The starting design is a nanobody directed at dUTP diphosphatase from Mycoplasmatota.

Target sequence: MNLKKIFEKQLILDEAIFNRSKKIHNIHSFDEIKRLTIIALIIELGEFMNEIETFKYWKKTRKDNKSKILDELADVLHFATSWAIRKNIDSNIKPVIYSEDPNEQFIEIMKWVNKWFDEDTKENIKYTIELIFGLASMVGFNDEEIEDSYMKKNQINFKRIIENY

Starting nanobody: QVQLVESGGGLVRTGGSLRLSCAASGSLGSLNPWKWYRQAPGLQREWIATIVSDETQEYASSVEGRFTGSRENEETVYLYLNNLEPEDTAVYYCEVLDPETWRYYWGQGTQVTVSS

Here is the predicted structure of the unmutated complex.
Amino acid sequence: MNLKKIFEKQLILDEAIFNRSKKIHNIHSFDEIKRLTIIALIIELGEFMNEIETFKYWKKTRKDNKSKILDELADVLHFATSWAIRKNIDSNIKPVIYSEDPNEQFIEIMKWVNKWFDEDTKENIKYTIELIFGLASMVGFNDEEIEDSYMKKNQINFKRIIENY
Amino acid sequence: QVQLVESGGGLVRTGGSLRLSCAASGSLGSLNPWKWYRQAPGLQREWIATIVSDETQEYASSVEGRFTGSRENEETVYLYLNNLEPEDTAVYYCEVLDPETWRYYWGQGTQVTVSS
């Protein structure tokens, strides 16, 4: 998927968030918040998987909730692409499928994102993002659906920052 | 260490045009977004443009439709000033962000003077 437009919009939003963080919390560098952004990504990954539902062995049926899954993916992309921009990662991302089982794919994503706390290398971040897009491809979203959902969420997040959220 | 140099300012008549440039040196990474500001005599510095790419740009209402930015490459941006008015007389500054460090860089400015 070509993420050029997403990266451009995320950069603008990240600048707005950072400037607000300076004003409200006296934050002066990304290093002060980078571990918090990893926590946020992990939380959004959990919410994304919670809507995919493949791990819910107790449910008789799984609802068709593609709109909700796309909405949570947009939140994941907020934090993932913020890191991709900071590491100067190329905007052309190829999905990587580690396992045909979405549950095993998610376990692998969580193993790799956890490495970011101690090893936030370009290679580790790129591979994690490739795995996330691997999971998204298993759900069956096309590039246009992902981009449209992201742009809607980005606009909401930008309005929240401007409205002193 | 990143350094920015603005150029292309000068004296022009009302209705004239100028092309400003801002060039970075010393960067190892991607610098973005690029912004243009201006400061007229006795006034506060005013934001006039944000340039992320040739496709993604934002302008202050006072200059929209007259000013156009472009990205030459990762180290150089332009601002095309068209249909200039005496109220556009100011020192023009560029600013750029390094997203890896969240450090901002500023140039020294270039003077634009618009005569009647």

All structures and effects described here come from computational prediction, not from measurement. Residues are numbered sequentially along each chain, without an antibody scheme, and belong to the nanobody unless assigned to the target.

The nanobody sits against a helical surface. In CDR1, Asn32 and Pro33 rest on target Leu11, and Lys35 forms a salt bridge with target Glu15. In CDR2, Val52 lies against target Glu8 and Ile12, Ser53 and Thr56 hydrogen-bond to that glutamate, and Glu55 pairs with target Lys4. In CDR3, Pro99 meets target Leu11 and Ile85, Trp102 spreads over a patch including target Phe18, and Tyr104 hydrogen-bonds to target Glu15. This design is the first template, and any variant that improves on the template replaces it.

## Variant 1

Pro33→Tyr is predicted to weaken binding. Tyrosine keeps the contact with target Leu11, reaches target Ile12 and hydrogen-bonds to target Glu15, while Asn32 loses its contact. The bulky ring may fit poorly despite touching more of the target.

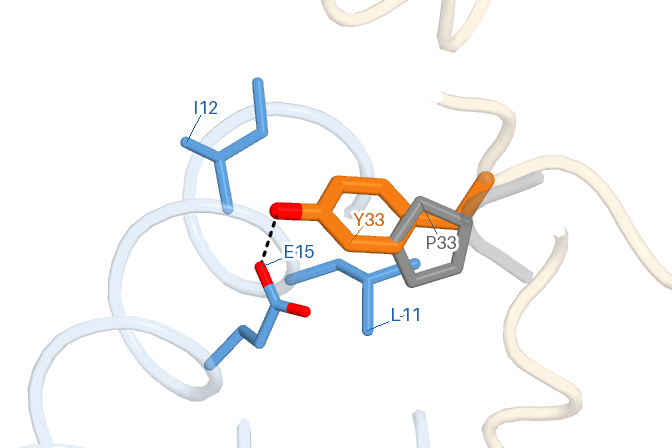
Pro33→Tyr beside target Leu11, Ile12 and Glu15, with the old side chain gray, the new one orange and the target's residues blue. The close-ups each come from a single predicted structure, whose polar contacts are dashed; the discussion ignores those that don't recur across predictions.

## Variant 2

With Glu58→Leu and Thr101→Tyr, the nanobody is predicted to bind more tightly. Leu58 reaches target Ile12, whereas Glu58 has no stable partner, and neither residue at 101 engages the target. The new hydrophobic contact is a plausible contributor, but the effects cannot be separated. Both changes enter the template.

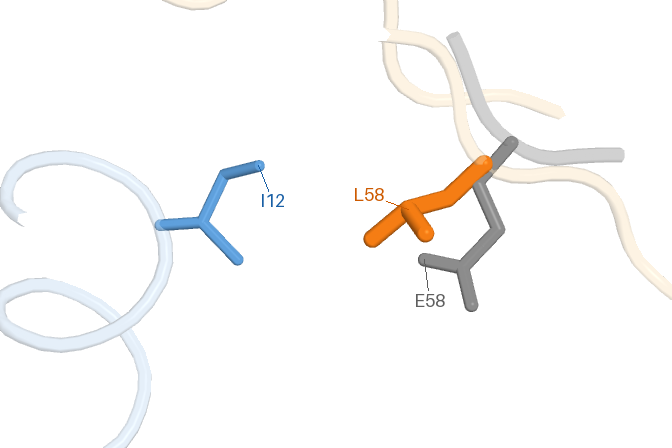
Glu58→Leu beside target Ile12.

## Variant 3

Leu58→Ile with Trp102→Asn is far less likely to bind, by the model, and no reliable placement emerges. In the template, Leu58 touches target Ile12 and Trp102 covers target Asp14, Glu15 and Phe18. A small amide probably cannot replace that broad ring, although isoleucine may share the cost.

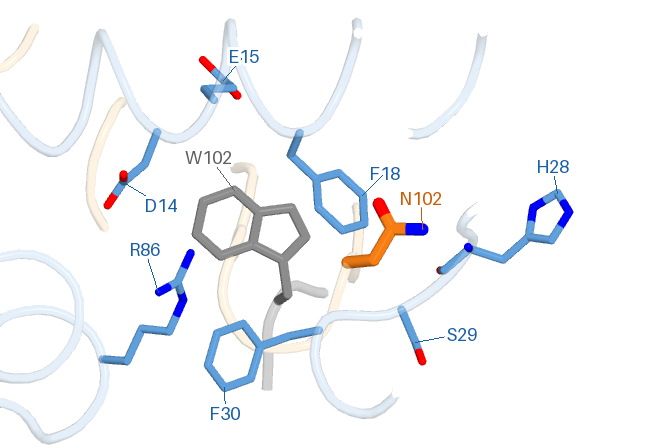
Trp102→Asn overlaid on the template's pose, near target Asp14, Glu15, Phe18 and Arg86.

## Variant 4

Leu58→Pro makes predicted binding much weaker. The contact with target Ile12 disappears. Proline also restricts the backbone and removes its amide hydrogen, so distortion at the end of CDR2 may matter more than the lost contact.

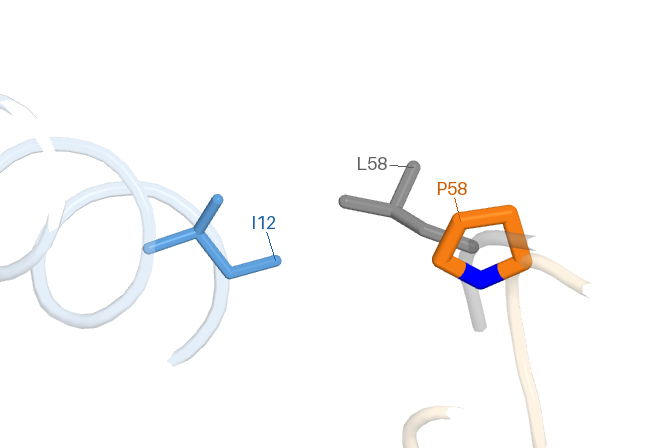
Leu58→Pro beside target Ile12.

## Variant 5

The variant carrying Lys35→Arg and Glu95→Asp is predicted to bind far more weakly. Arginine preserves the salt bridge to target Glu15, and aspartate withdraws a negative charge from beside that same residue. Both look harmless or helpful, so the contacts leave the result unexplained.

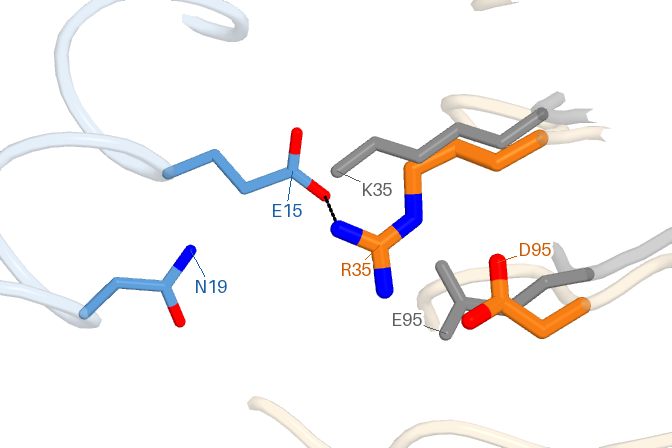
Lys35→Arg and Glu95→Asp near target Glu15 and Asn19.

## Variant 6

Pairing Pro33→Tyr with Glu100→Asp makes binding much less likely, by the model. The template's Pro33 rests on target Leu11 and its Glu100 grazes target Arg86, but the variant cannot be placed with confidence. Tyrosine is unfavorable alone in the starting design, and aspartate may add to the penalty.

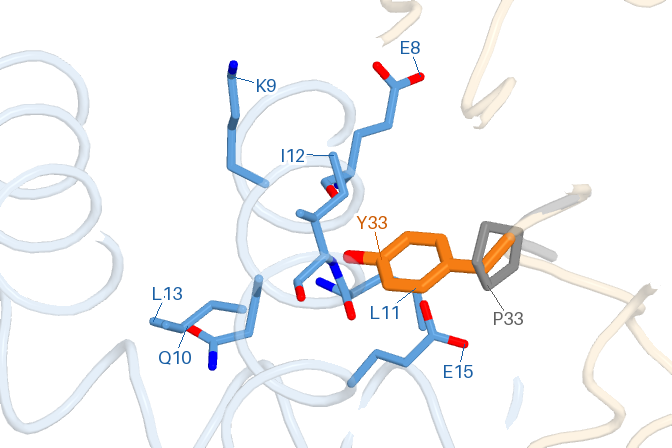
Pro33→Tyr overlaid on the template's pose, near target Glu8, Leu11, Ile12 and Glu15.

## Variant 7

Weaker binding is predicted for Asn32→Met with Glu100→Gln. Methionine only brushes target Leu11, against which asparagine packs, while position 100 stays in marginal contact with target Arg86. Either looser packing or the loss of a negative charge near that arginine could be responsible.

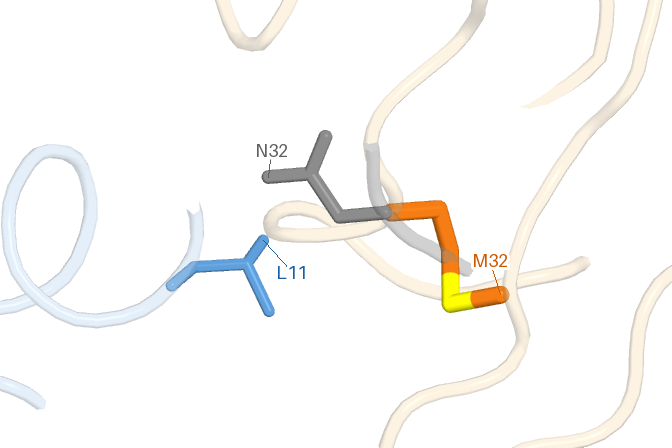
Asn32→Met beside target Leu11.

## Variant 8

Ser53→Asn and Thr56→Val together are predicted to weaken binding greatly. Asn53 retains a hydrogen bond to target Glu8, but valine lacks threonine's hydroxyl and loses the other one. Leaving the carboxylate short of a donor may be costly, even with a new salt bridge between Asp54 and target Lys4.

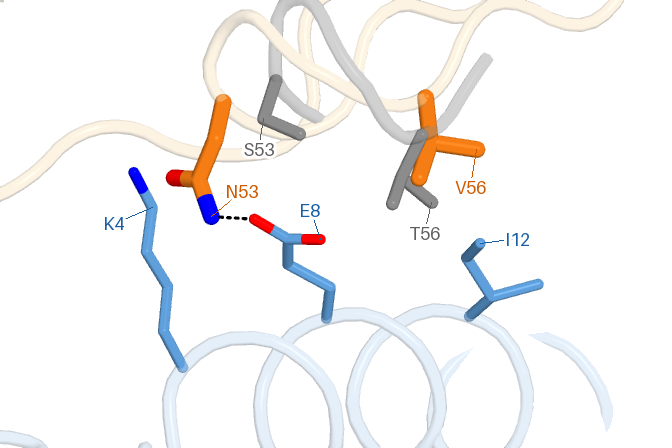
Ser53→Asn and Thr56→Val near target Lys4, Glu8 and Ile12.

## Variant 9

Pro99→Gly leaves the nanobody far less likely to bind, by the model, with no dependable binding arrangement. Proline sits against target Ile85 and stiffens CDR3. Glycine presumably gives up both the nonpolar contact and that restraint.

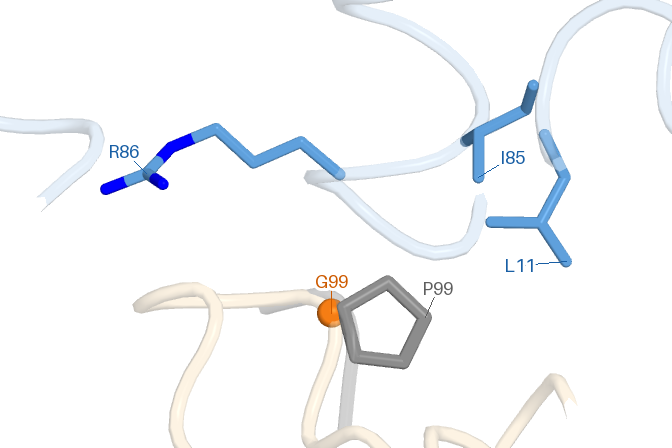
Pro99→Gly near target Leu11, Ile85 and Arg86.

## Variant 10

The Tyr104→Ser variant is predicted to bind much more weakly. Tyrosine lies against target Glu15 and hydrogen-bonds to it, whereas serine appears too short to do either. New backbone hydrogen bonds linking Pro99 and Glu100 to target Arg86 do not compensate.

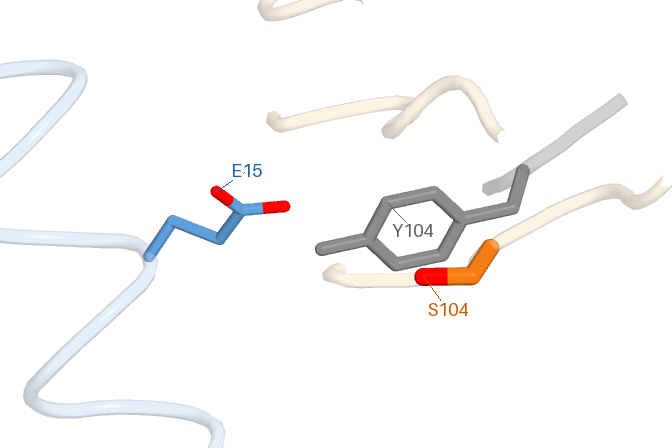
Tyr104→Ser beside target Glu15.

## Variant 11

With Val52→Thr and Ser53→Asp, binding becomes far less likely by the model, which finds no convincing pose. Threonine would bring a polar group where valine meets target Glu8 and Ile12. Aspartate would replace a hydrogen-bond donor to target Glu8 with a like charge. Either could disrupt this patch.

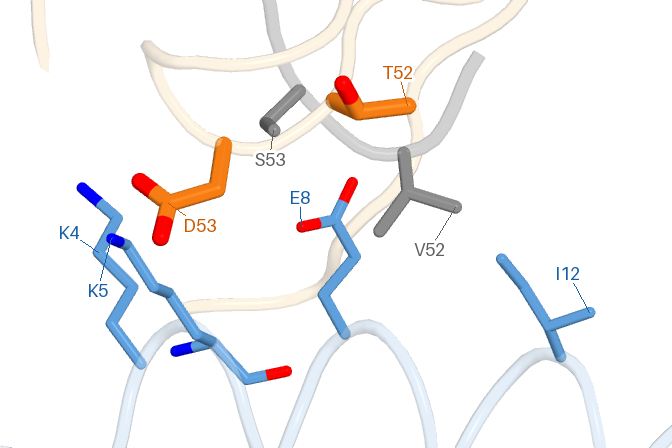
Val52→Thr and Ser53→Asp overlaid on the template's pose, near target Lys4, Lys5, Glu8 and Ile12.

## Variant 12

Pro33→Ile is predicted to tighten binding. Isoleucine keeps the contact with target Leu11 and extends to target Glu15. Asn32 loses its contact, but Leu31 now settles on target Phe7, Glu8 and Leu11, suggesting that CDR1 rearranges to bury more nonpolar surface. This variant becomes the template.

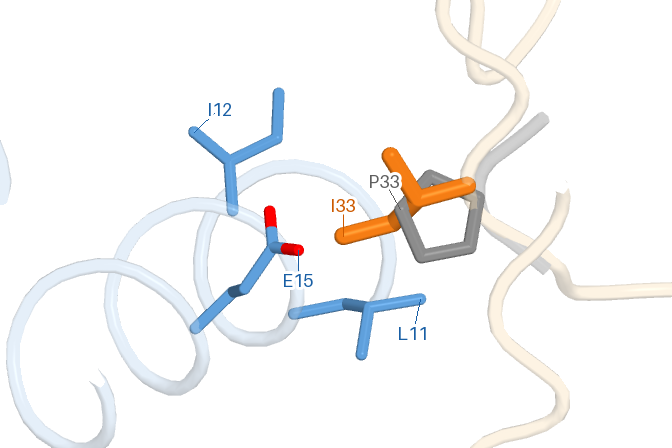
Pro33→Ile beside target Leu11, Ile12 and Glu15.

## Variant 13

Glu55→Asp leaves predicted binding essentially unchanged, and the template stands. Glu55 by now only skims target Lys5, and the shorter aspartate has no lasting contact, so there appears to be little to lose.

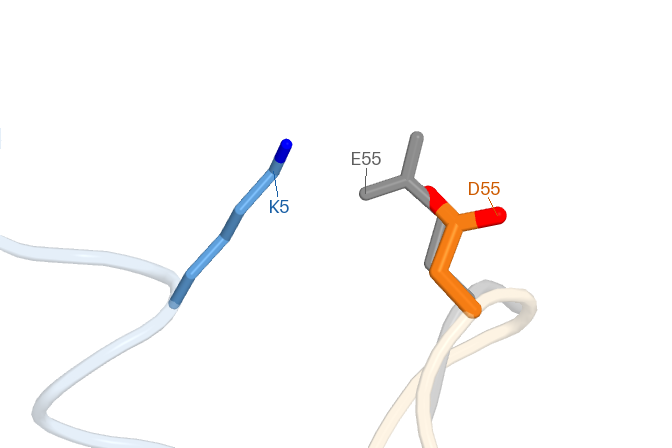
Glu55→Asp near target Lys5.

## Variant 14

Leu31→Ile with Leu58→Ala is predicted to bind about as tightly as the template, which is retained. Ile31 keeps target Phe7, Glu8 and Leu11 but loses target Ile85, and Ala58 falls short of target Ile12. Both lost contacts seem dispensable in this setting.

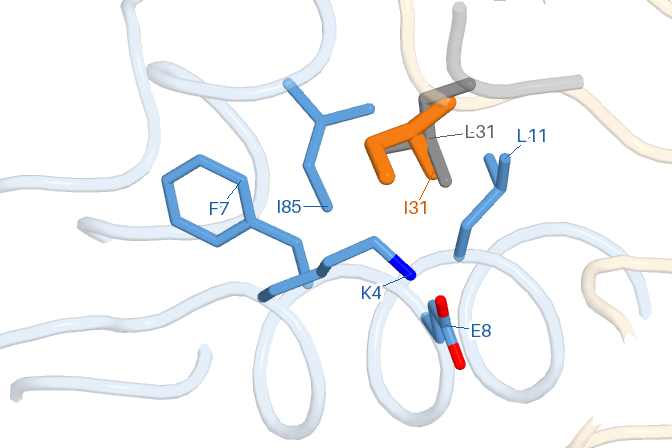
Leu31→Ile among target Lys4, Phe7, Glu8, Leu11 and Ile85.

## Variant 15

Combining Val52→Leu and Leu97→Ser makes the nanobody much less likely to bind, by the model, and its position becomes uncertain. Leucine may crowd the space valine fills against target Glu8 and Ile12, while serine may forfeit the packing of Leu97 against target Glu15.

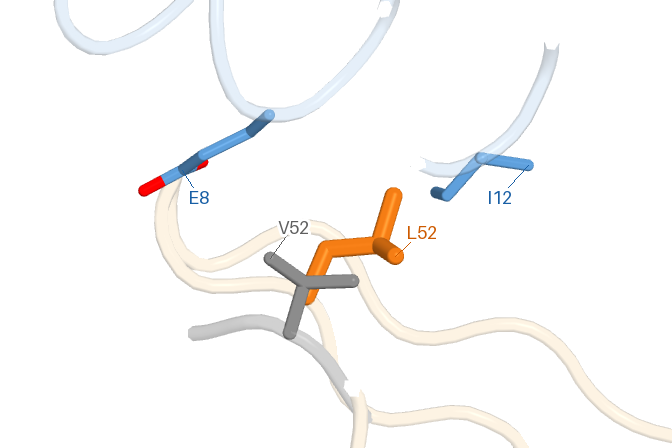
Val52→Leu overlaid on the template's pose, near target Glu8 and Ile12.

## Variant 16

Gly29→Ser with Ile33→Leu gives tighter predicted binding. Leu33 adds target Ile12 to the contacts with target Leu11 and Glu15. Ser29, unlike glycine, lightly touches target Asn88, against which Glu100 now packs. Leucine's shape may suit the helix better, though its effect is not isolated. Both changes are carried forward.

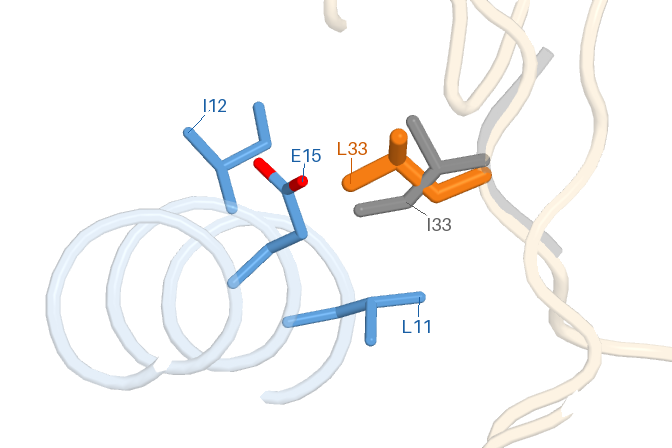
Ile33→Leu beside target Leu11, Ile12 and Glu15.

## Variant 17

For Leu33→Phe, the prediction is much weaker binding. Phenylalanine touches target Leu11, Ile12 and Glu15 just as leucine does, while target Asn88 trades its contact with Glu100 for a backbone hydrogen bond with Ser30. As with tyrosine, a rigid aromatic ring probably fits this site poorly.

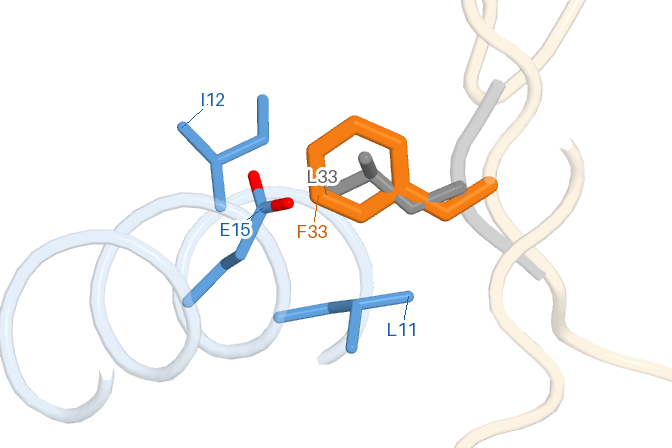
Leu33→Phe beside target Leu11, Ile12 and Glu15.

## The resulting design

Variant 16 is the best overall, carrying Gly29→Ser, Pro33→Leu, Glu58→Leu and Thr101→Tyr. It is predicted to bind far more tightly than the starting design. Its interface is modelled with confidence, and there Leu58 lies against target Phe158.

Final nanobody: QVQLVESGGGLVRTGGSLRLSCAASGSLSSLNLWKWYRQAPGLQREWIATIVSDETQLYASSVEGRFTGSRENEETVYLYLNNLEPEDTAVYYCEVLDPEYWRYYWGQGTQVTVSS

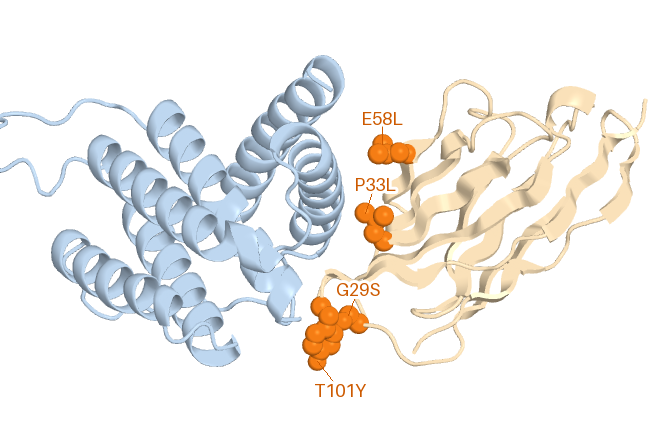
The final complex, with the target pale blue, the nanobody pale orange and side chains that differ from the start as orange spheres.

The predictions favor a binder that covers the target's nonpolar Phe7, Leu11, Ile12 and Ile85 while supplying polar partners to the neighboring glutamates. The cover comes from leucine or isoleucine at 31 and 33, valine at 52 and proline at 99, with the broad ring of Trp102 extending it to target Phe18. Target Glu8 is served by the hydroxyls of Ser53 and Thr56, and target Glu15 by the charge of Lys35, the long-reaching hydroxyl of Tyr104 and the packing of Leu97. Among these, the evidence is most direct at 33, 99 and 104, where single changes isolate the effect.

Positions 55 and 58 tolerate some shortening. The predictions disfavor aromatic rings at 33, proline at 58, glycine at 99 and serine at 104. Paired changes also argue against shrinking Trp102, altering Lys35 and Glu95 together, and removing a donor or adding a negative charge beside target Glu8.